# Side-chain replacements in a minibinder against ribosomal protein bS6

The target was bS6, a protein of the small subunit of the bacterial ribosome. Its modelled binding site spanned several strands, neighbouring loops and a helix, mixing aromatic and aliphatic side chains with charged ones.

Target sequence: MTLLRTVRGPGSPPGPQGGDALLMRAYELMIILDAELEESVIQGVINRTSEMVSASGGNVATTDKWGRRRFAYEIDHKTEGFYVVLEIVTEAQNLDDVDRFLRLADETVRHKIIRLPDKEAARRGLFGEEAAPASAG

Starting minibinder, 82 residues: QNYTVYVLYFADVDRYVVVMFDDDKGEFSDQGYVLPKFNPDGSVTIVYFDDKDNEKTLTVPADKAFVLDGKDPDKVRAAFLQ

Modelled complex:
């Protein structure tokens, strides 16, 4: 028996099976914070973001602090920022609450939420499968 | 829509950041990019999801796709000022 996915139709709410990878969505969230912030403030934004993800029924699978990096162009008179990347798995159809929080937060220079294709999320092991080695494109 | 795509590679974290420039509007686009696929002809295919959560692809020809060192943003900036 192959792995088959049952689809209930567009716009259906997530099922009661929160751990079913076929009903989950994966996101990559990049947060660029003001590089002048103290680390405790940076960590506070990360913690608040993670709390909001958990409150919506999701899970932050990884948190990766990339550190300070120069921008490709000046943003708000700034030439660098502190980059943080989160991998998020959730039943939620979107991350609108997280998006609004980061948009309104004075600490945030930019952020971007990107839904990962299901095959890529599975390849990374985000749906509970063992991660496969990355293939170079 | 006509796009120029800048794929910034950050070797220290082994990650890509895809930046799309809307050639028609002369500005960076907020839309669509996730996984750059590097095709043998030099073009780049990007997978994204639209407003209705449909998986879409965009293939940018080689002369509109630039793979850059993510730690050297000046090459990206120079491309904008042409």

All structures and binding effects here were predicted rather than measured, and could be mistaken. Each candidate was built on and compared with the template, meaning the best design up to that point.

## Val19Glu

Binder Val19, on strand 2, had no steady contact with the target. The thing to know about Val19Glu is that it greatly strengthened the predicted interaction. The glutamate formed salt bridges with target Arg110 and Lys112, so the gain probably came from pairing an acid with this basic patch. Binder Val17 and Phe80 also settled against target Met30 and Tyr73, respectively. This candidate became the template.

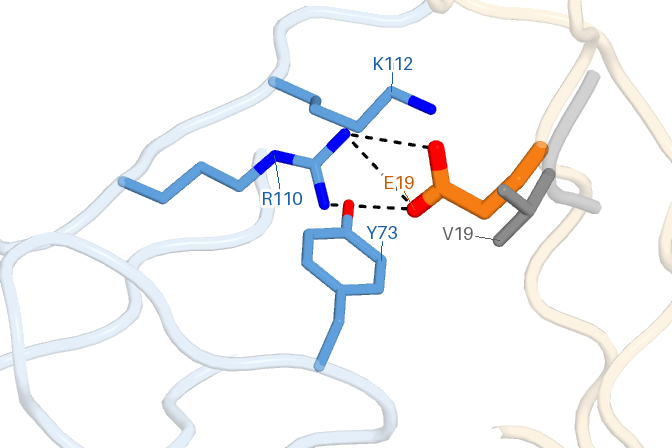
Val19Glu, with the old side chain in gray, the new one in orange, and target Tyr73, Arg110 and Lys112 in blue. These views use one predicted model apiece and draw its polar contacts as dashes; the text counts only contacts that most of the models share.

## Gly32Lys and Phe49Tyr

Binder loop residue Gly32 grazed target Ile113 and Ile114, while Phe49, on binder strand 5, lay against target Arg115, Leu116 and Pro117. With Gly32Lys and Phe49Tyr, predicted affinity sank below the template's. The lysine added no contact, and the tyrosine lost target Leu116. Poorer packing may explain the decline, but neither replacement was tested alone.

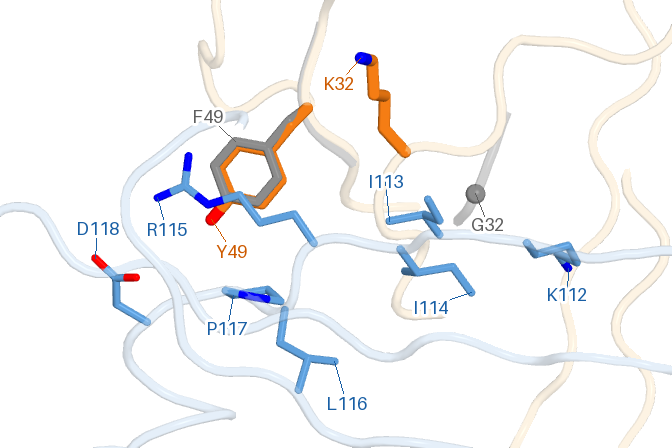
Gly32Lys and Phe49Tyr beside the target stretch from Lys112 to Asp118.

## Val34Trp

On binder strand 4, Val34 rested on target Ile114 and Pro117. When Val34Trp was introduced, the modelled complex was about as tight as before. The indole kept Pro117 and reached target Leu116 and Glu120 but gave up Ile114, apparently an even trade.

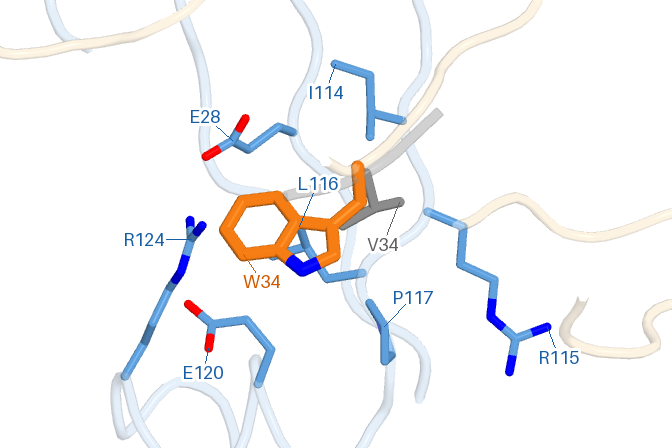
Val34Trp with target Ile114, Leu116, Pro117 and Glu120.

## Phe38Ile

Binder Phe38, also on strand 4, only brushed target Ala136. Once the binder carried Phe38Ile, its predicted affinity rose. The isoleucine made no lasting contact, and binder Glu55 took over from Val47 against target Pro117. These contacts did not explain the gain. The replacement was carried forward with Val19Glu.

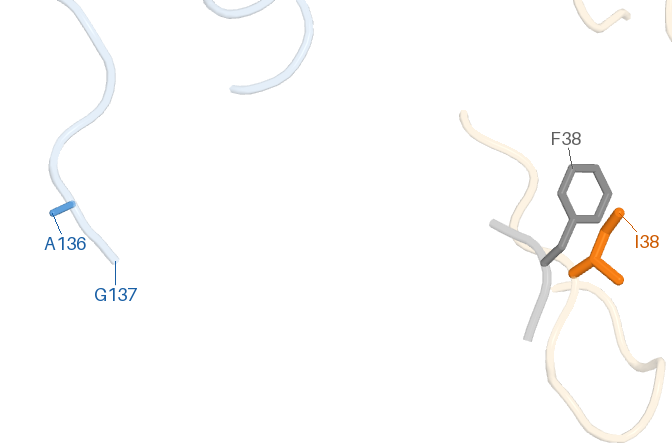
Phe38Ile near target Ala136 and Gly137.

## Glu55Ile

Glu55, on binder strand 6, now leaned on target Pro117. Against the template, Glu55Ile was predicted to leave binding essentially unchanged. The isoleucine only skimmed the proline, suggesting that this contact contributed little.

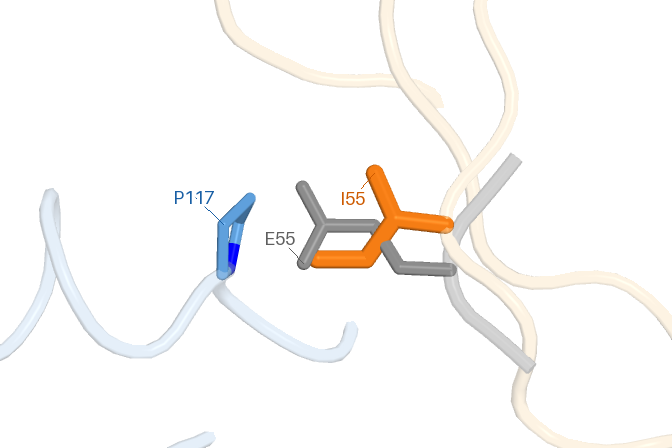
Glu55Ile beside target Pro117.

## Phe49Gln

Binder Phe49 still covered target Arg115, Leu116 and Pro117. Phe49Gln weakened the predicted interaction. The glutamine hydrogen-bonded to target Asp118, including its backbone, but lost Leu116, and binder Val34 and Glu55 came off target Pro117. Hydrogen bonds that compete with water were probably poor compensation for the ring's nonpolar packing.

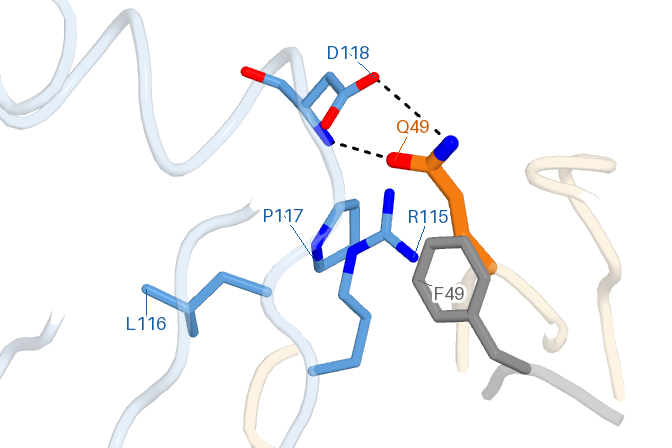
Phe49Gln with target Arg115, Leu116, Pro117 and Asp118.

## Ser29Thr

Ser29, in a binder loop, made glancing contact with target Lys112. The Ser29Thr candidate's computed affinity stayed roughly level with the template's. Threonine remained at the fringe of target Arg110 and Lys112, where its extra methyl group presumably found little to bury against.

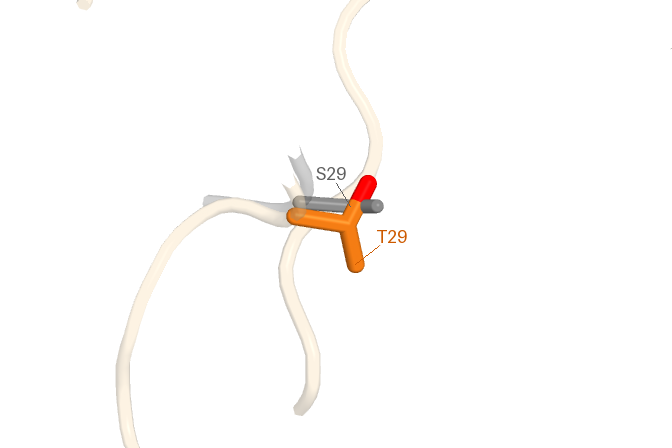
Ser29Thr, with no target residue near enough to be drawn.

## Tyr33Phe

Binder loop residue Tyr33 lightly touched target Ile114. With Tyr33Phe in place, the predicted complex was neither clearly tighter nor weaker. Phenylalanine kept that faint contact, although binder Phe28 came away from target Tyr73. The hydroxyl seemed dispensable.

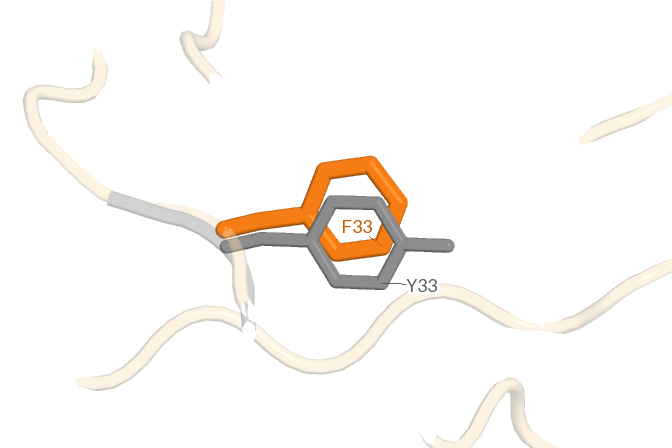
Tyr33Phe, with no target residue within drawing distance.

## Val13Gly and Phe49Gln

Binder loop residue Val13 sat against target Trp66, and binder Phe49 against target Arg115, Leu116 and Pro117. When the binder carried both Val13Gly and Phe49Gln, its expected affinity fell sharply. It could not be placed reliably on the target, so no new contacts could be read. Phe49Gln alone had done less harm, which suggests that stripping a second nonpolar contact, or loosening the loop with glycine, compounded the loss.

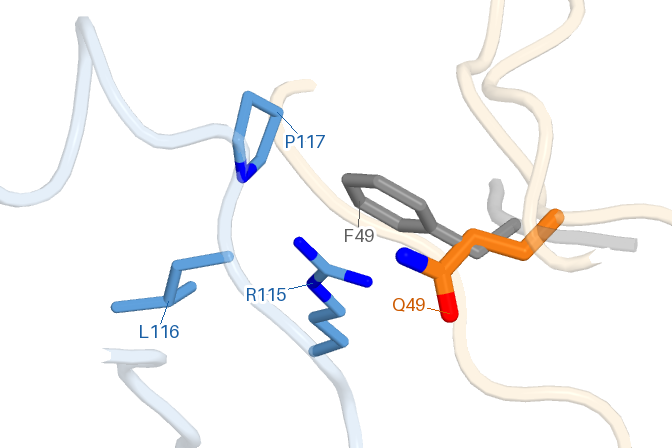
Phe49Gln near target Arg115, Leu116 and Pro117, with the candidate overlaid on the earlier design's pose.

## Leu35Arg

Leu35, on binder strand 4, lay against target Pro117 and Glu120. Relative to the template, Leu35Arg was predicted to make a far poorer binder. The arginine lost both contacts and ended up close to target Arg123, making repulsion between positive charges a likely cause.

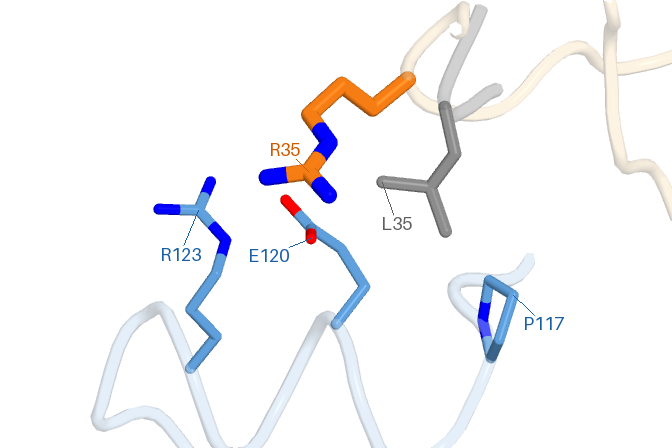
Leu35Arg with target Pro117, Glu120 and Arg123.

## Leu35Asn

Leu35Asn replaced the same binder leucine next to target Pro117 and Glu120. It left the predicted interaction more or less alone. The asparagine kept Glu120 and lost Pro117. Since a neutral polar residue was tolerated, arginine's penalty probably reflected charge or bulk more than the missing leucine.

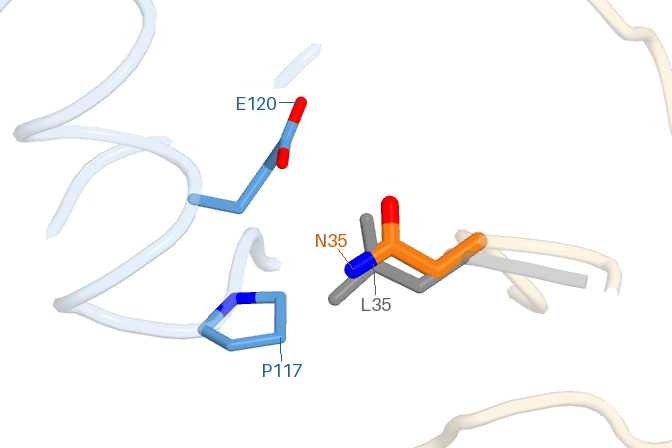
Leu35Asn with target Pro117 and Glu120.

## Arg77Leu

Arg77, on the binder's helix, just reached target Phe71 and Ala72. The Arg77Leu candidate's predicted affinity remained close to the template's. Leucine only grazed Ala72, so neither side chain appeared to contribute much in this template.

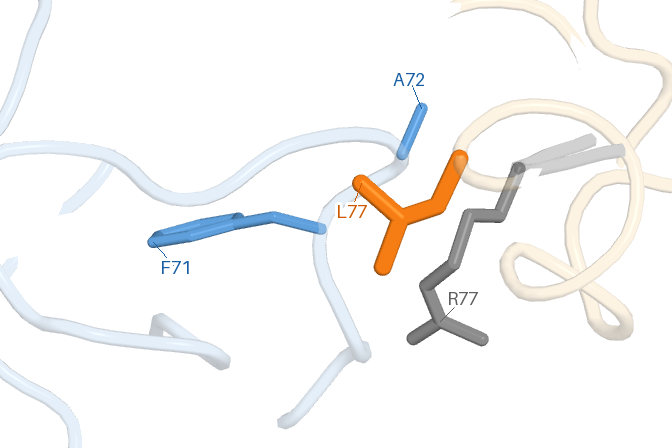
Arg77Leu near target Phe71 and Ala72.

## Pro36Asp and Lys71Asn

Pro36, on binder strand 4, had no stable target partner, and binder loop residue Lys71 brushed target Arg69. When Pro36Asp and Lys71Asn were introduced, the modelled complex was much tighter.

The aspartate formed a salt bridge with target Lys119, and the asparagine hydrogen-bonded to target Arg69. Elsewhere, binder Tyr16 gained packing against target Ala136, while binder Leu35 lost its own. Both replacements made the binder more negative near basic target residues, a plausible benefit, though their shares could not be separated. Both entered the template.

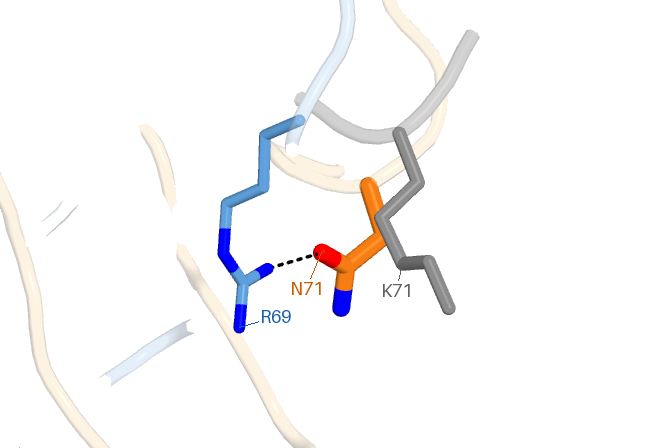
Lys71Asn beside target Arg69.

## Asp14Pro and Tyr16Met

On binder strand 2, Asp14 hydrogen-bonded to the backbone of target Ala134, and Tyr16 rested on target Ala134 and Ala136. With the binder carrying Asp14Pro and Tyr16Met, its computed affinity fell. Neither new residue held the target steadily, and binder Asp36 lost its bridge to target Lys119. Releasing the target's tail may have been responsible, as may strand distortion by proline, but the pair could not be disentangled.

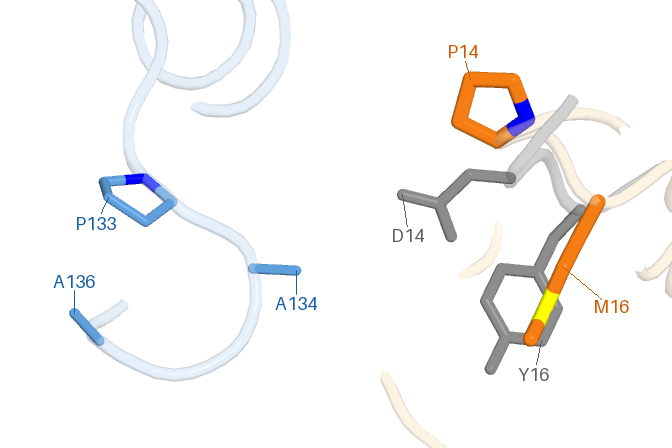
Asp14Pro and Tyr16Met with target Pro133, Ala134 and Ala136.

## Phe80Leu

Phe80, on the binder's helix, met target Tyr73. Compared with the template, Phe80Leu was predicted to give an equivalent binder. Leucine kept the contact, suggesting that a nonpolar side chain sufficed without being aromatic.

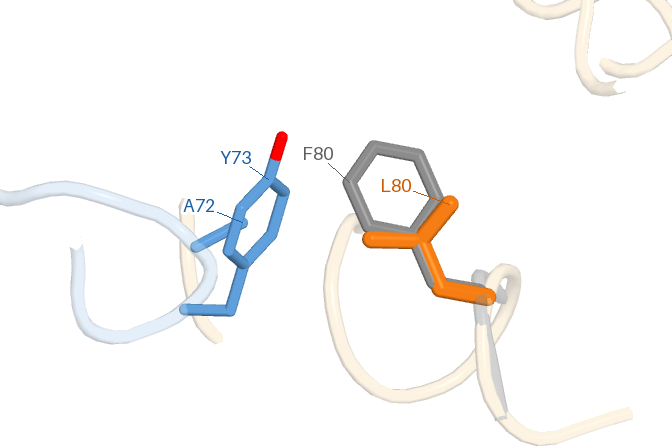
Phe80Leu with target Ala72 and Tyr73.

## Val17Leu

Val17, on binder strand 2, pressed against target Trp66. Val17Leu weakened the modelled interaction. The leucine touched target Met30 as well as Trp66, but the binder shifted, losing contacts with target Ala136, Glu120 and Lys119. The longer side chain probably pushed the partners out of register.

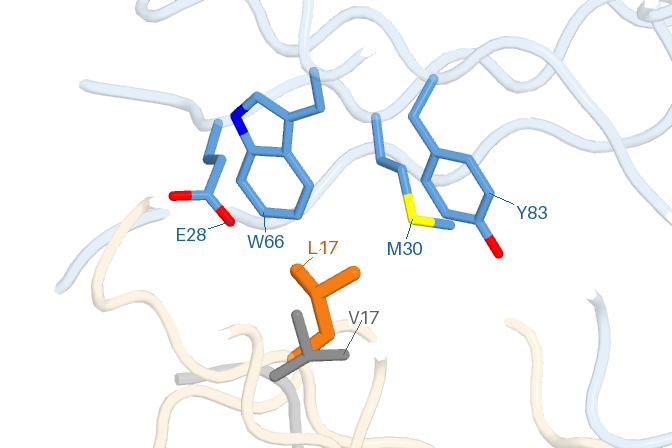
Val17Leu among target Glu28, Met30, Trp66 and Tyr83.

## Val13Ile

Binder Val13 also bordered target Trp66. The Val13Ile candidate's predicted affinity dropped below the template's. Isoleucine kept the contact, but binder Phe10 lost its hold on that tryptophan, and binder Arg15 lost its salt bridge to target Glu87. Even one added carbon seemed to crowd this cluster.

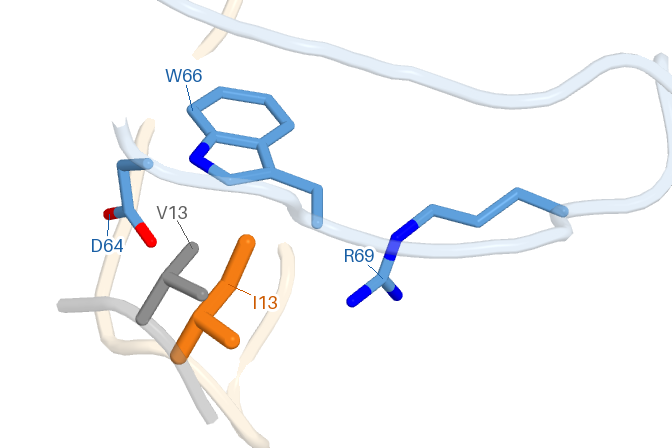
Val13Ile with target Asp64, Trp66 and Arg69.

## Arg15Trp

Arg15, on binder strand 2, lay against target Trp66 and Arg124 and paired with target Glu87, while sitting near the like charges of target Arg123 and Arg124. When Arg15Trp was introduced, the complex was predicted to be about equally tight. The tryptophan hydrogen-bonded to target Glu28 and nestled among target Trp66, Val85, Glu87 and Arg124. Broader packing and less repulsion may have offset the loss of the salt bridges to target Glu87 and, elsewhere, Lys119.

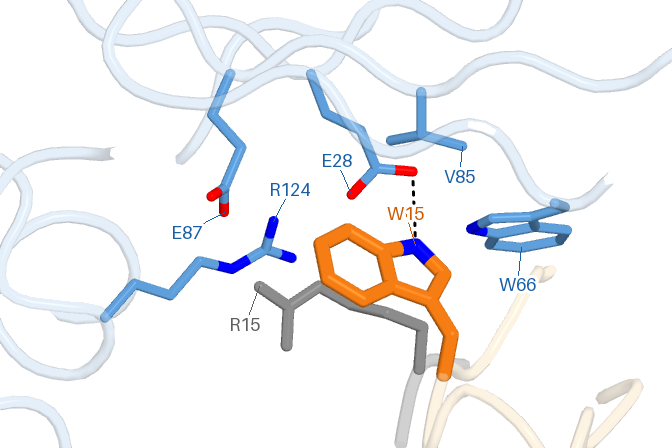
Arg15Trp among target Glu28, Trp66, Val85, Glu87 and Arg124.

## Asp12Trp

Binder loop residue Asp12 formed a salt bridge with target Arg69. Once the binder carried Asp12Trp, its predicted affinity fell steeply. The indole lay against Arg69, but the binder moved and lost packing with target Ala136 and Glu120. The missing charge pair and the added bulk probably both contributed.

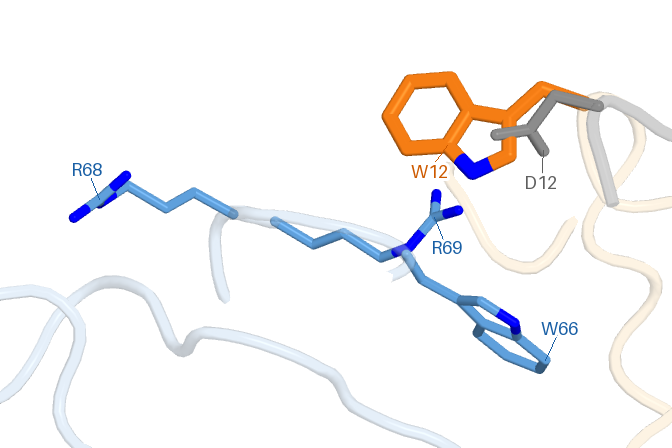
Asp12Trp with target Trp66, Arg68 and Arg69.

## Val19Glu, Pro36Asp, Phe38Ile and Lys71Asn together

The best design overall was the Pro36Asp and Lys71Asn candidate, which inherited Val19Glu and Phe38Ile. It was predicted to bind far better than the starting design, with a confidently modelled interface.

Final sequence: QNYTVYVLYFADVDRYVVEMFDDDKGEFSDQGYVLDKINPDGSVTIVYFDDKDNEKTLTVPADKAFVLDGNDPDKVRAAFLQ

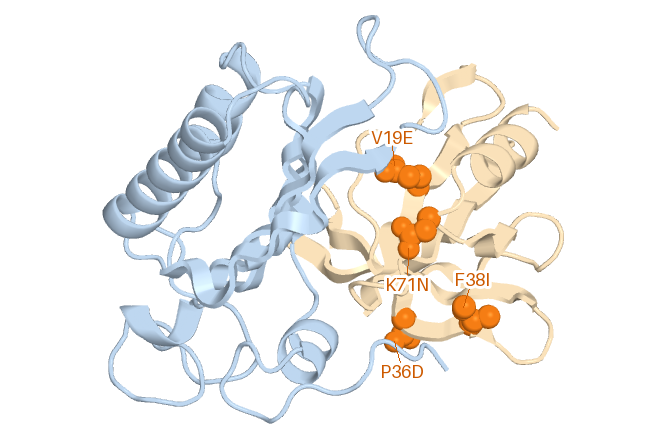
The whole final complex, with the target in pale blue, the binder in pale orange and the side chains that differ from the start as orange spheres.

## What bS6 wanted from a binder

The predictions favored acidic side chains facing the target's basic residues: binder Glu19 at target Lys112, and binder Asp12 at target Arg69. Binder Asp36 and Asn71, facing target Lys119 and Arg69, were favored as a pair. Binder Asp53 and Asp74 also bridged to target arginines, but were never varied.

At the nonpolar patches, the predictions favored a close fit. Valines at binder positions 13 and 17 suited target Trp66, and binder Phe49 suited the target stretch from Arg115 to Pro117. Isoleucine was preferred to phenylalanine at binder position 38, for no evident reason. Binder positions 15, 29, 33, 34, 55, 77 and 80 tolerated the replacements tried, and position 35 accepted asparagine.

The predictions argued against extra bulk at binder positions 12, 13 and 17, a polar side chain at 49, a positive charge at 35 near target Arg123, and giving up the joint hold of binder Asp14 and Tyr16 on the target's tail.